# Shaping a minibinder for a trafficking protein particle complex subunit

The target, a eukaryotic trafficking protein particle complex subunit: MEKINAELFTLTYGSTVRQLLIDNEENVDAVNVQLDKMGYNIGIRLVDEFLAKSSGARCRDFKEAAEMIAKHGLKMFLGVTASVSNWNADNTECSLIMDDNPMVDFVELPEQYSNLSYCNMLCGVFRGALEMVNMRVECWYVRDLLRGDDVFEMRLKLLEVTAESYNDED

The starting 67-residue minibinder: ESLIERILRLLESDEEDEVKKFIEELRKEVKKYDDYEVGLFDFLLEDIEDNPDFLRNLAEQIEDFRR

The two are predicted to dock like this:
Amino acid sequence: MEKINAELFTLTYGSTVRQLLIDNEENVDAVNVQLDKMGYNIGIRLVDEFLAKSSGARCRDFKEAAEMIAKHGLKMFLGVTASVSNWNADNTECSLIMDDNPMVDFVELPEQYSNLSYCNMLCGVFRGALEMVNMRVECWYVRDLLRGDDVFEMRLKLLEVTAESYNDED
Amino acid sequence: ESLIERILRLLESDEEDEVKKFIEELRKEVKKYDDYEVGLFDFLLEDIEDNPDFLRNLAEQIEDFRR
């Protein structure tokens, strides 16, 4: 059985980043924002499909959500797993650490784009996905292989747990 | 003929409707796999399939990769 060519995904993502740079006249900050927005809309759709298939499997708190992302979400999205570490004292902020990320396998980033968060769409995906399960978060990279770091490290910070909307018979 | 070679041939044509049709068929193939690692790719394809400049950039990226 033939699988999707990982090279095709990588090239499609790179083409998307390149087009965003063109459309924004090489304004790197605007591209980072647009990647996050595209990811956010994708994340909403990904979680919506996951919930439809899983009959409402839900994480009860942020720690469970982070572990689900690291062990299952990233495997589902990229075929890799991450470790969860660097929890703050209140368990409201952690790191997802990835040794490998197929999105960048064939990428060399020119120095003029050093502020470009090439994989920022993935931050958006998790922000959108978590918001669909009533957790508003910030996501950002603190280490990036394309900037010479030895891993990708994404911080997740819980901003708010929102109430679920249930039957309104009250 | 490899999937990449098919994409290159279609992107060299001037007919955007043929490329959109191919992308729709690619999305159907992607959805046959029962895991979410292809879901990111599928939804990315959905977001860019109506962008006429996407086809040019994708063709250029594929050509650069094959060199």

The target's site is mostly helical. Leu8, Phe9, Leu11 and Thr12 offer a largely nonpolar surface, accompanied by Ile42, Arg45 and Leu46 and the stretch from Met76 to Gly79. Every structure and binding outcome here is computed, not measured. All swaps are in the binder, and each candidate is compared with the running best, initially the starting design.

## The third helix's start and the fourth helix

Problem: What does aspartate in place of Glu37 do?

Solution: Predicted binding is unchanged, so the starting design stays. Both acids rest against target Met76 and Phe77, though aspartate also sits near the like-charged target Glu49.

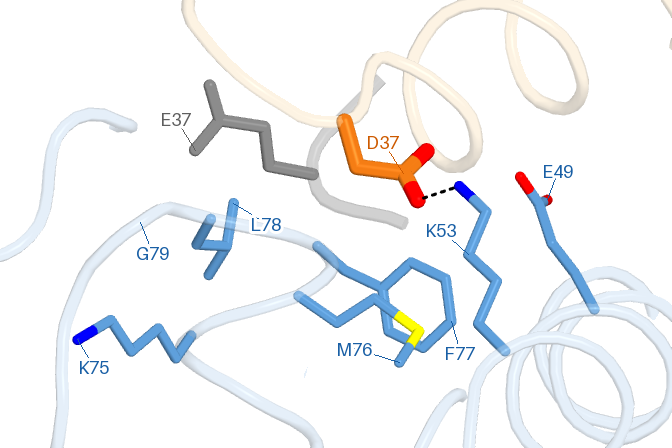
Aspartate in place of Glu37, with the old side chain gray, the new one orange, and target residues including Glu49, Met76 and Phe77 blue. Here and below, any dashes link polar atoms that lie close in one sampled model; the discussion ignores those that don't recur across predictions.

Problem: What about serine in place of both Glu18 and Tyr33, with isoleucine in place of Phe54?

Solution: Predicted binding is improved, and all three carry forward. Position 54 shifts from target Thr12 and Ser15 to Thr16 and Gln19, while binder Leu58 reaches Thr12. Neither serine makes steady contact, so Tyr33's hold on target Met1 and Glu2 is lost. A better-seated fourth helix is plausible, but no swap is isolated.

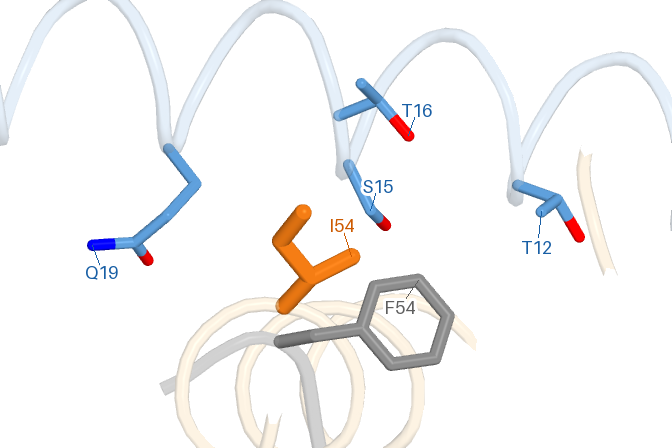
Isoleucine in place of Phe54, with target Thr12, Ser15, Thr16 and Gln19.

Problem: How does serine in place of Ile54 fare alongside asparagine in place of Gln61?

Solution: The pair is expected to hurt and is dropped. No reliable pose emerges. Ile54 lay against target Thr16 and Gln19, and Gln61 against Ser15; smaller side chains may not span those gaps.

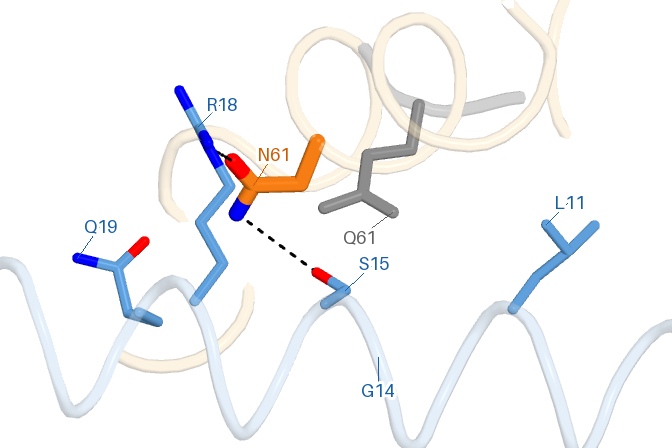
Asparagine in place of Gln61, with target Leu11, Ser15 and Arg18.

## Around the target's charged residues

Problem: What follows from leucine in place of Tyr36, valine in place of Leu45 and isoleucine in place of Glu46?

Solution: Predicted binding is sharply reduced, with an uncertain pose, and the running best stays. Tyr36 and Leu45 only grazed the target, but Glu46 formed a salt bridge with target Arg45. Losing that pairing may contribute.

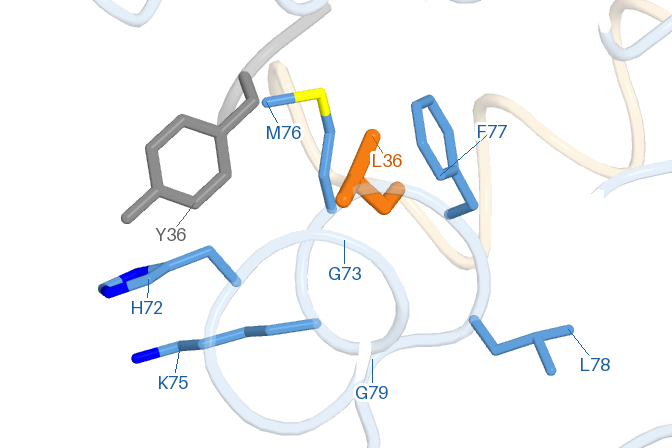
Leucine in place of Tyr36, overlaid on the earlier pose, with target Lys75, Met76 and Phe77.

Problem: Does asparagine in place of Asp53 matter?

Solution: Predicted binding holds level, and Asp53 stays. Asparagine keeps the contact with target Gln19 and removes a negative charge near target Asp23, suggesting that this repulsion costs little.

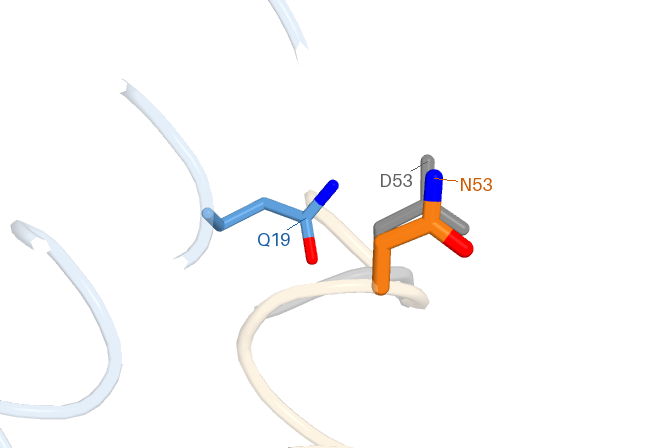
Asparagine in place of Asp53, with target Gln19.

Problem: What about isoleucine in place of Glu37, leucine in place of Phe43 and glutamate in place of Asp47?

Solution: These are expected to help, giving a new running best. Glu37 had only brushed target Glu49 and Lys53, whereas Ile37 settles against Asn5, Ala6, Phe9 and Leu78. Leu43 retains contact with target Ile42, Arg45 and Leu46. The longer Glu47 keeps the Arg45 salt bridge and reaches target Asn41 and Ile42. Added burial may explain the shared gain.

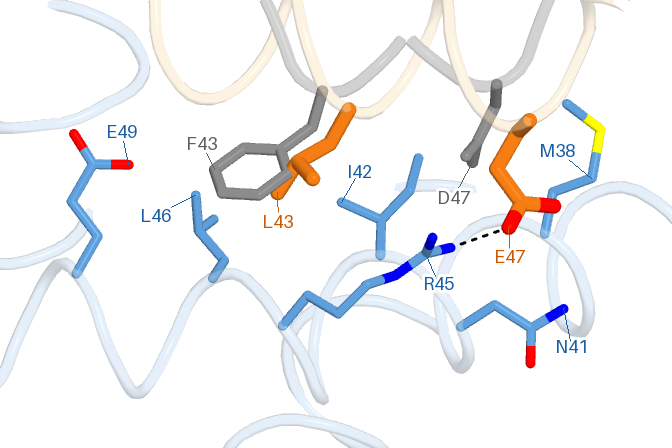
Leucine in place of Phe43 and glutamate in place of Asp47, with target Asn41, Ile42, Arg45 and Leu46.

## The loop and the third helix

Problem: What happens with serine in place of both Tyr36 and Val38?

Solution: Predicted binding is about the same, and neither is kept. Tyr36 rested on target Leu78 and Gly79, which serine only skims. Position 38 grazes target Asn5 either way. The swaps could be individually neutral or could offset each other.

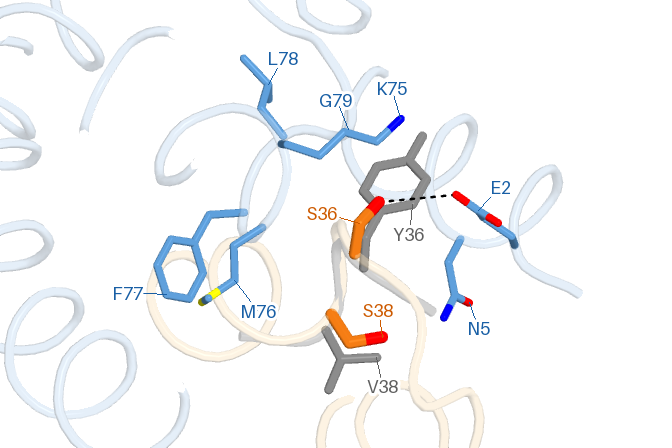
Serine in place of Tyr36 and Val38, with target Asn5, Leu78 and Gly79.

Problem: And arginine in place of Tyr36?

Solution: This swap is expected to hurt, so tyrosine stays. Arginine keeps target Gly79 but loses Leu78, and binder Ile37 and Ile54 each shed contact. Since serine was tolerated in its pairing, the long, charged chain may matter more than the missing ring.

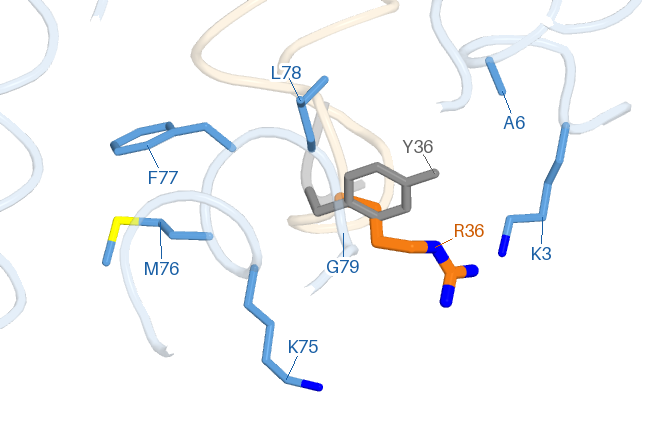
Arginine in place of Tyr36, with target Lys75, Leu78 and Gly79.

Problem: How do glutamate in place of Asp17, leucine in place of Gly39 and tryptophan in place of Arg66 fare?

Solution: Predicted binding is reduced, and the set is dropped. Positions 17 and 66 make no steady contact before or after. Leu39 presses on target Leu46 and Glu49, which glycine hardly reached, while binder Ile37 loses target Leu78. The added bulk may displace the helix.

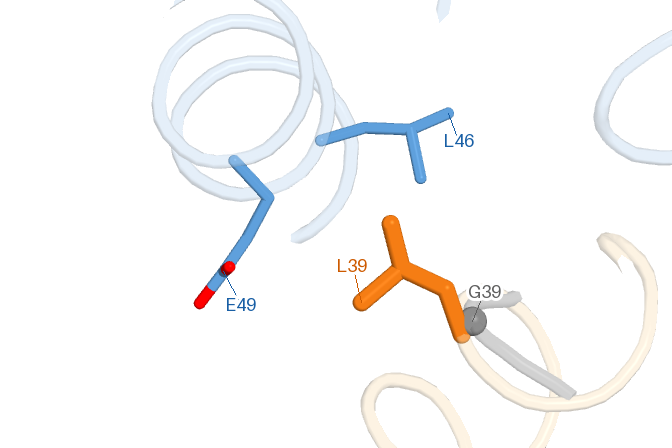
Leucine in place of Gly39, with target Leu46 and Glu49.

Problem: What comes of tryptophan in place of Asp35, valine in place of Leu43 and arginine in place of Glu47?

Solution: They are expected to hurt badly and are discarded. The pose is unresolved. Asp35 touched target Asn5, Leu43 covered Ile42 and Leu46, and Glu47 paired with Arg45. Putting a positive charge opposite that arginine is one likely problem.

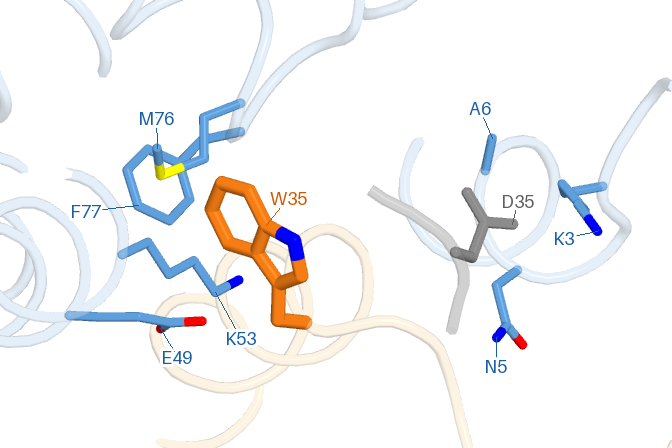
Tryptophan in place of Asp35, overlaid on the earlier pose, with target Lys3, Asn5 and Ala6.

## Along the target's first helix

Problem: What about glutamine in place of both Ile7 and Leu44, with asparagine in place of Glu60?

Solution: Predicted binding falls steeply, no dependable pose remains, and the running best stands. Ile7 contacted target Leu8, and Leu44 nestled against Phe9, Thr12 and Tyr13; Glu60 only brushed Arg18. Polar amides probably suit those greasy contacts poorly.

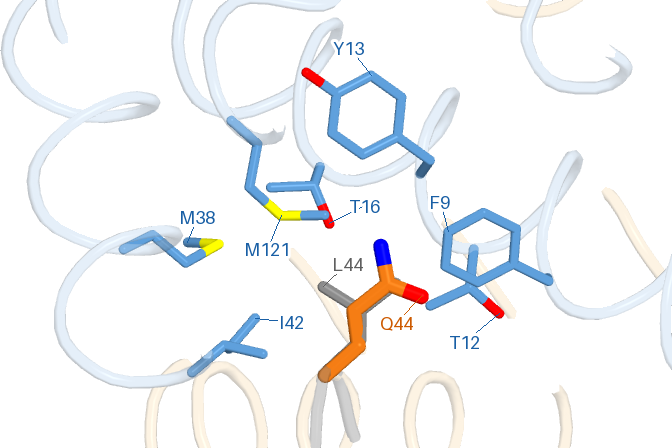
Glutamine in place of Leu44, with target Phe9, Thr12 and Tyr13.

Problem: What do lysine in place of Phe65 and tryptophan in place of Arg66 do?

Solution: Predicted binding is improved, and both carry forward. Lys65 largely gives up phenylalanine's contacts with target Leu11 and Phe106. Trp66, unlike arginine, lies on target Leu8 and Leu11, and binder Ile4 also reaches Leu8. Tryptophan made no steady contact earlier beside Phe65, so removing that ring may let it settle.

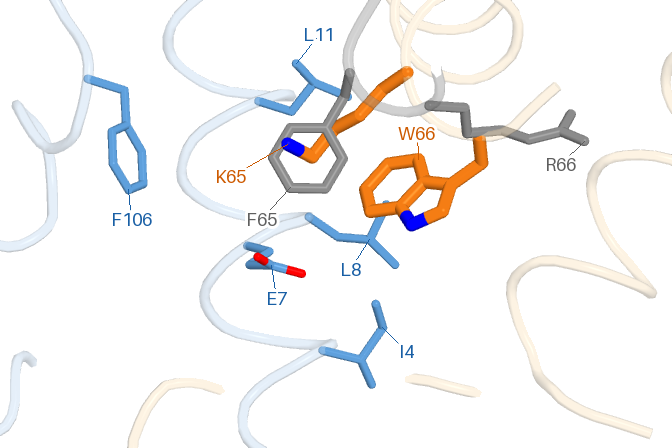
Lysine in place of Phe65 and tryptophan in place of Arg66, with target Leu8, Leu11 and Phe106.

Problem: How about valine in place of Leu3, methionine in place of Tyr36 and tyrosine in place of Leu44?

Solution: Predicted binding is greatly reduced, without a trustworthy pose, so none is kept. Leu3 was marginal, and Tyr36 covered target Leu78 and Gly79. Tyrosine may crowd Leu44's niche by target Phe9, Thr12 and Tyr13, though the cause is not isolated.

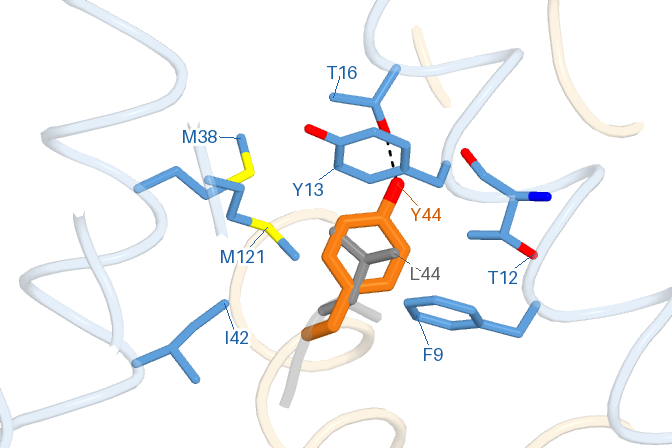
Tyrosine in place of Leu44, with target Phe9, Thr12 and Tyr13.

Problem: What results from tyrosine in place of Leu3, alanine in place of Leu40 and glutamine in place of Glu47?

Solution: The combination is expected to hurt and is set aside. Tyr3 gains contact with target Met1 and Leu8 and hydrogen-bonds to Asn5. However, Ala40 trades target Phe9 and Leu78 for Leu46 and Phe77, and Gln47 loses the Arg45 salt bridge and Asn41 hydrogen bond. Those losses apparently outweigh the gains.

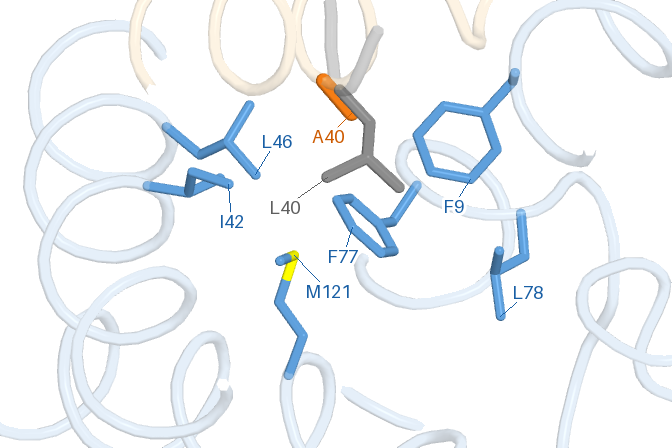
Alanine in place of Leu40, with target Phe9, Leu46, Phe77 and Leu78.

Problem: What about isoleucine in place of Phe41, leucine in place of Ile48 and threonine in place of Trp66?

Solution: Predicted binding is much reduced, the pose is doubtful, and the running best stays. Ile48 was peripheral, but Phe41 covered target Leu8, Phe9 and Thr12, and Trp66 covered Leu8 and Leu11. Smaller side chains probably leave that surface underfilled.

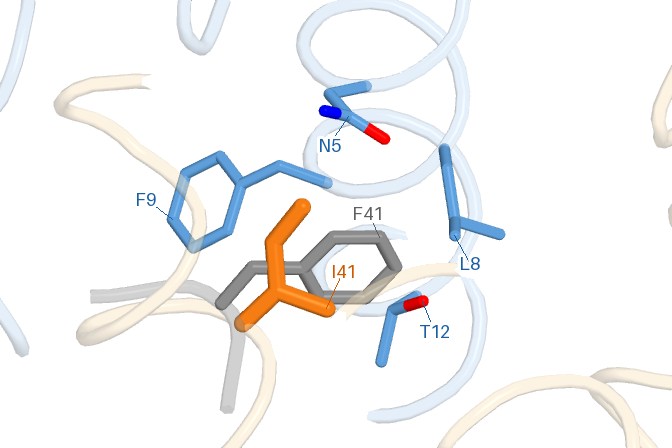
Isoleucine in place of Phe41, with target Leu8, Phe9 and Thr12.

Problem: What does serine in place of Val38 do alone?

Solution: It is expected to help and is kept. Both side chains merely graze target Asn5, and binder Leu58 loses target Ser15, so the contacts do not explain the gain.

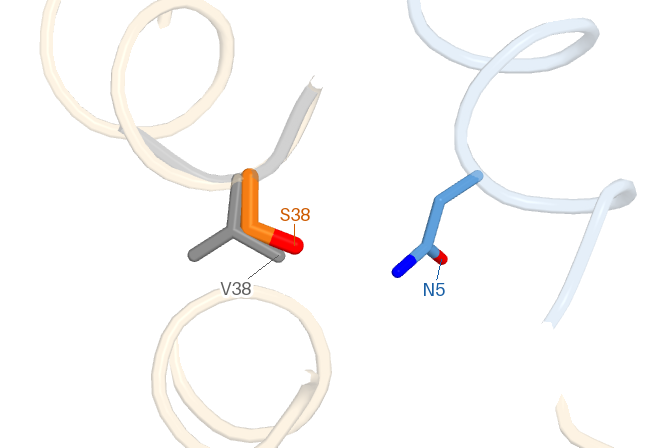
Serine in place of Val38, with target Asn5.

## What this target wants

That candidate is the overall best, with a confidently modelled interface and predicted binding far better than the start.

Its sequence: ESLIERILRLLESDEEDSVKKFIEELRKEVKKSDDYISGLFDLLLEEIEDNPDILRNLAEQIEDKWR

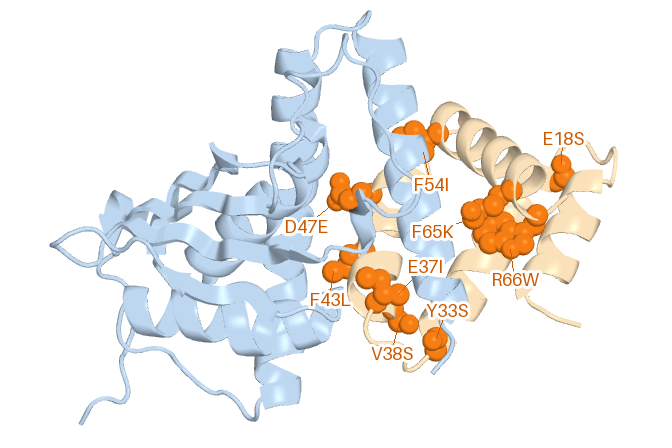
The final complex, with the target pale blue, the binder pale orange and side chains that differ from the start as orange spheres.

The predictions favor nonpolar coverage of the target's first helix. Binder Ile37, Leu40, Phe41 and Leu44 surround target Phe9, while Trp66, accompanied by Lys65, covers target Leu8 and Leu11. Binder Ile54 and Leu58 continue the coverage along that helix. Across the site, the predictions favor leucine at binder position 43 against target Ile42 and Leu46, with glutamates at 46 and 47 pairing with target Arg45. Serine is preferred at binder position 38, for unclear reasons.

They disfavor arginine at binder position 36. Less certainly, because these swaps came in groups, they argue against bulk at 39, smaller side chains at 40, 41 or 66, polar or oversized ones at 44, serine at 54, and removing either acid facing target Arg45.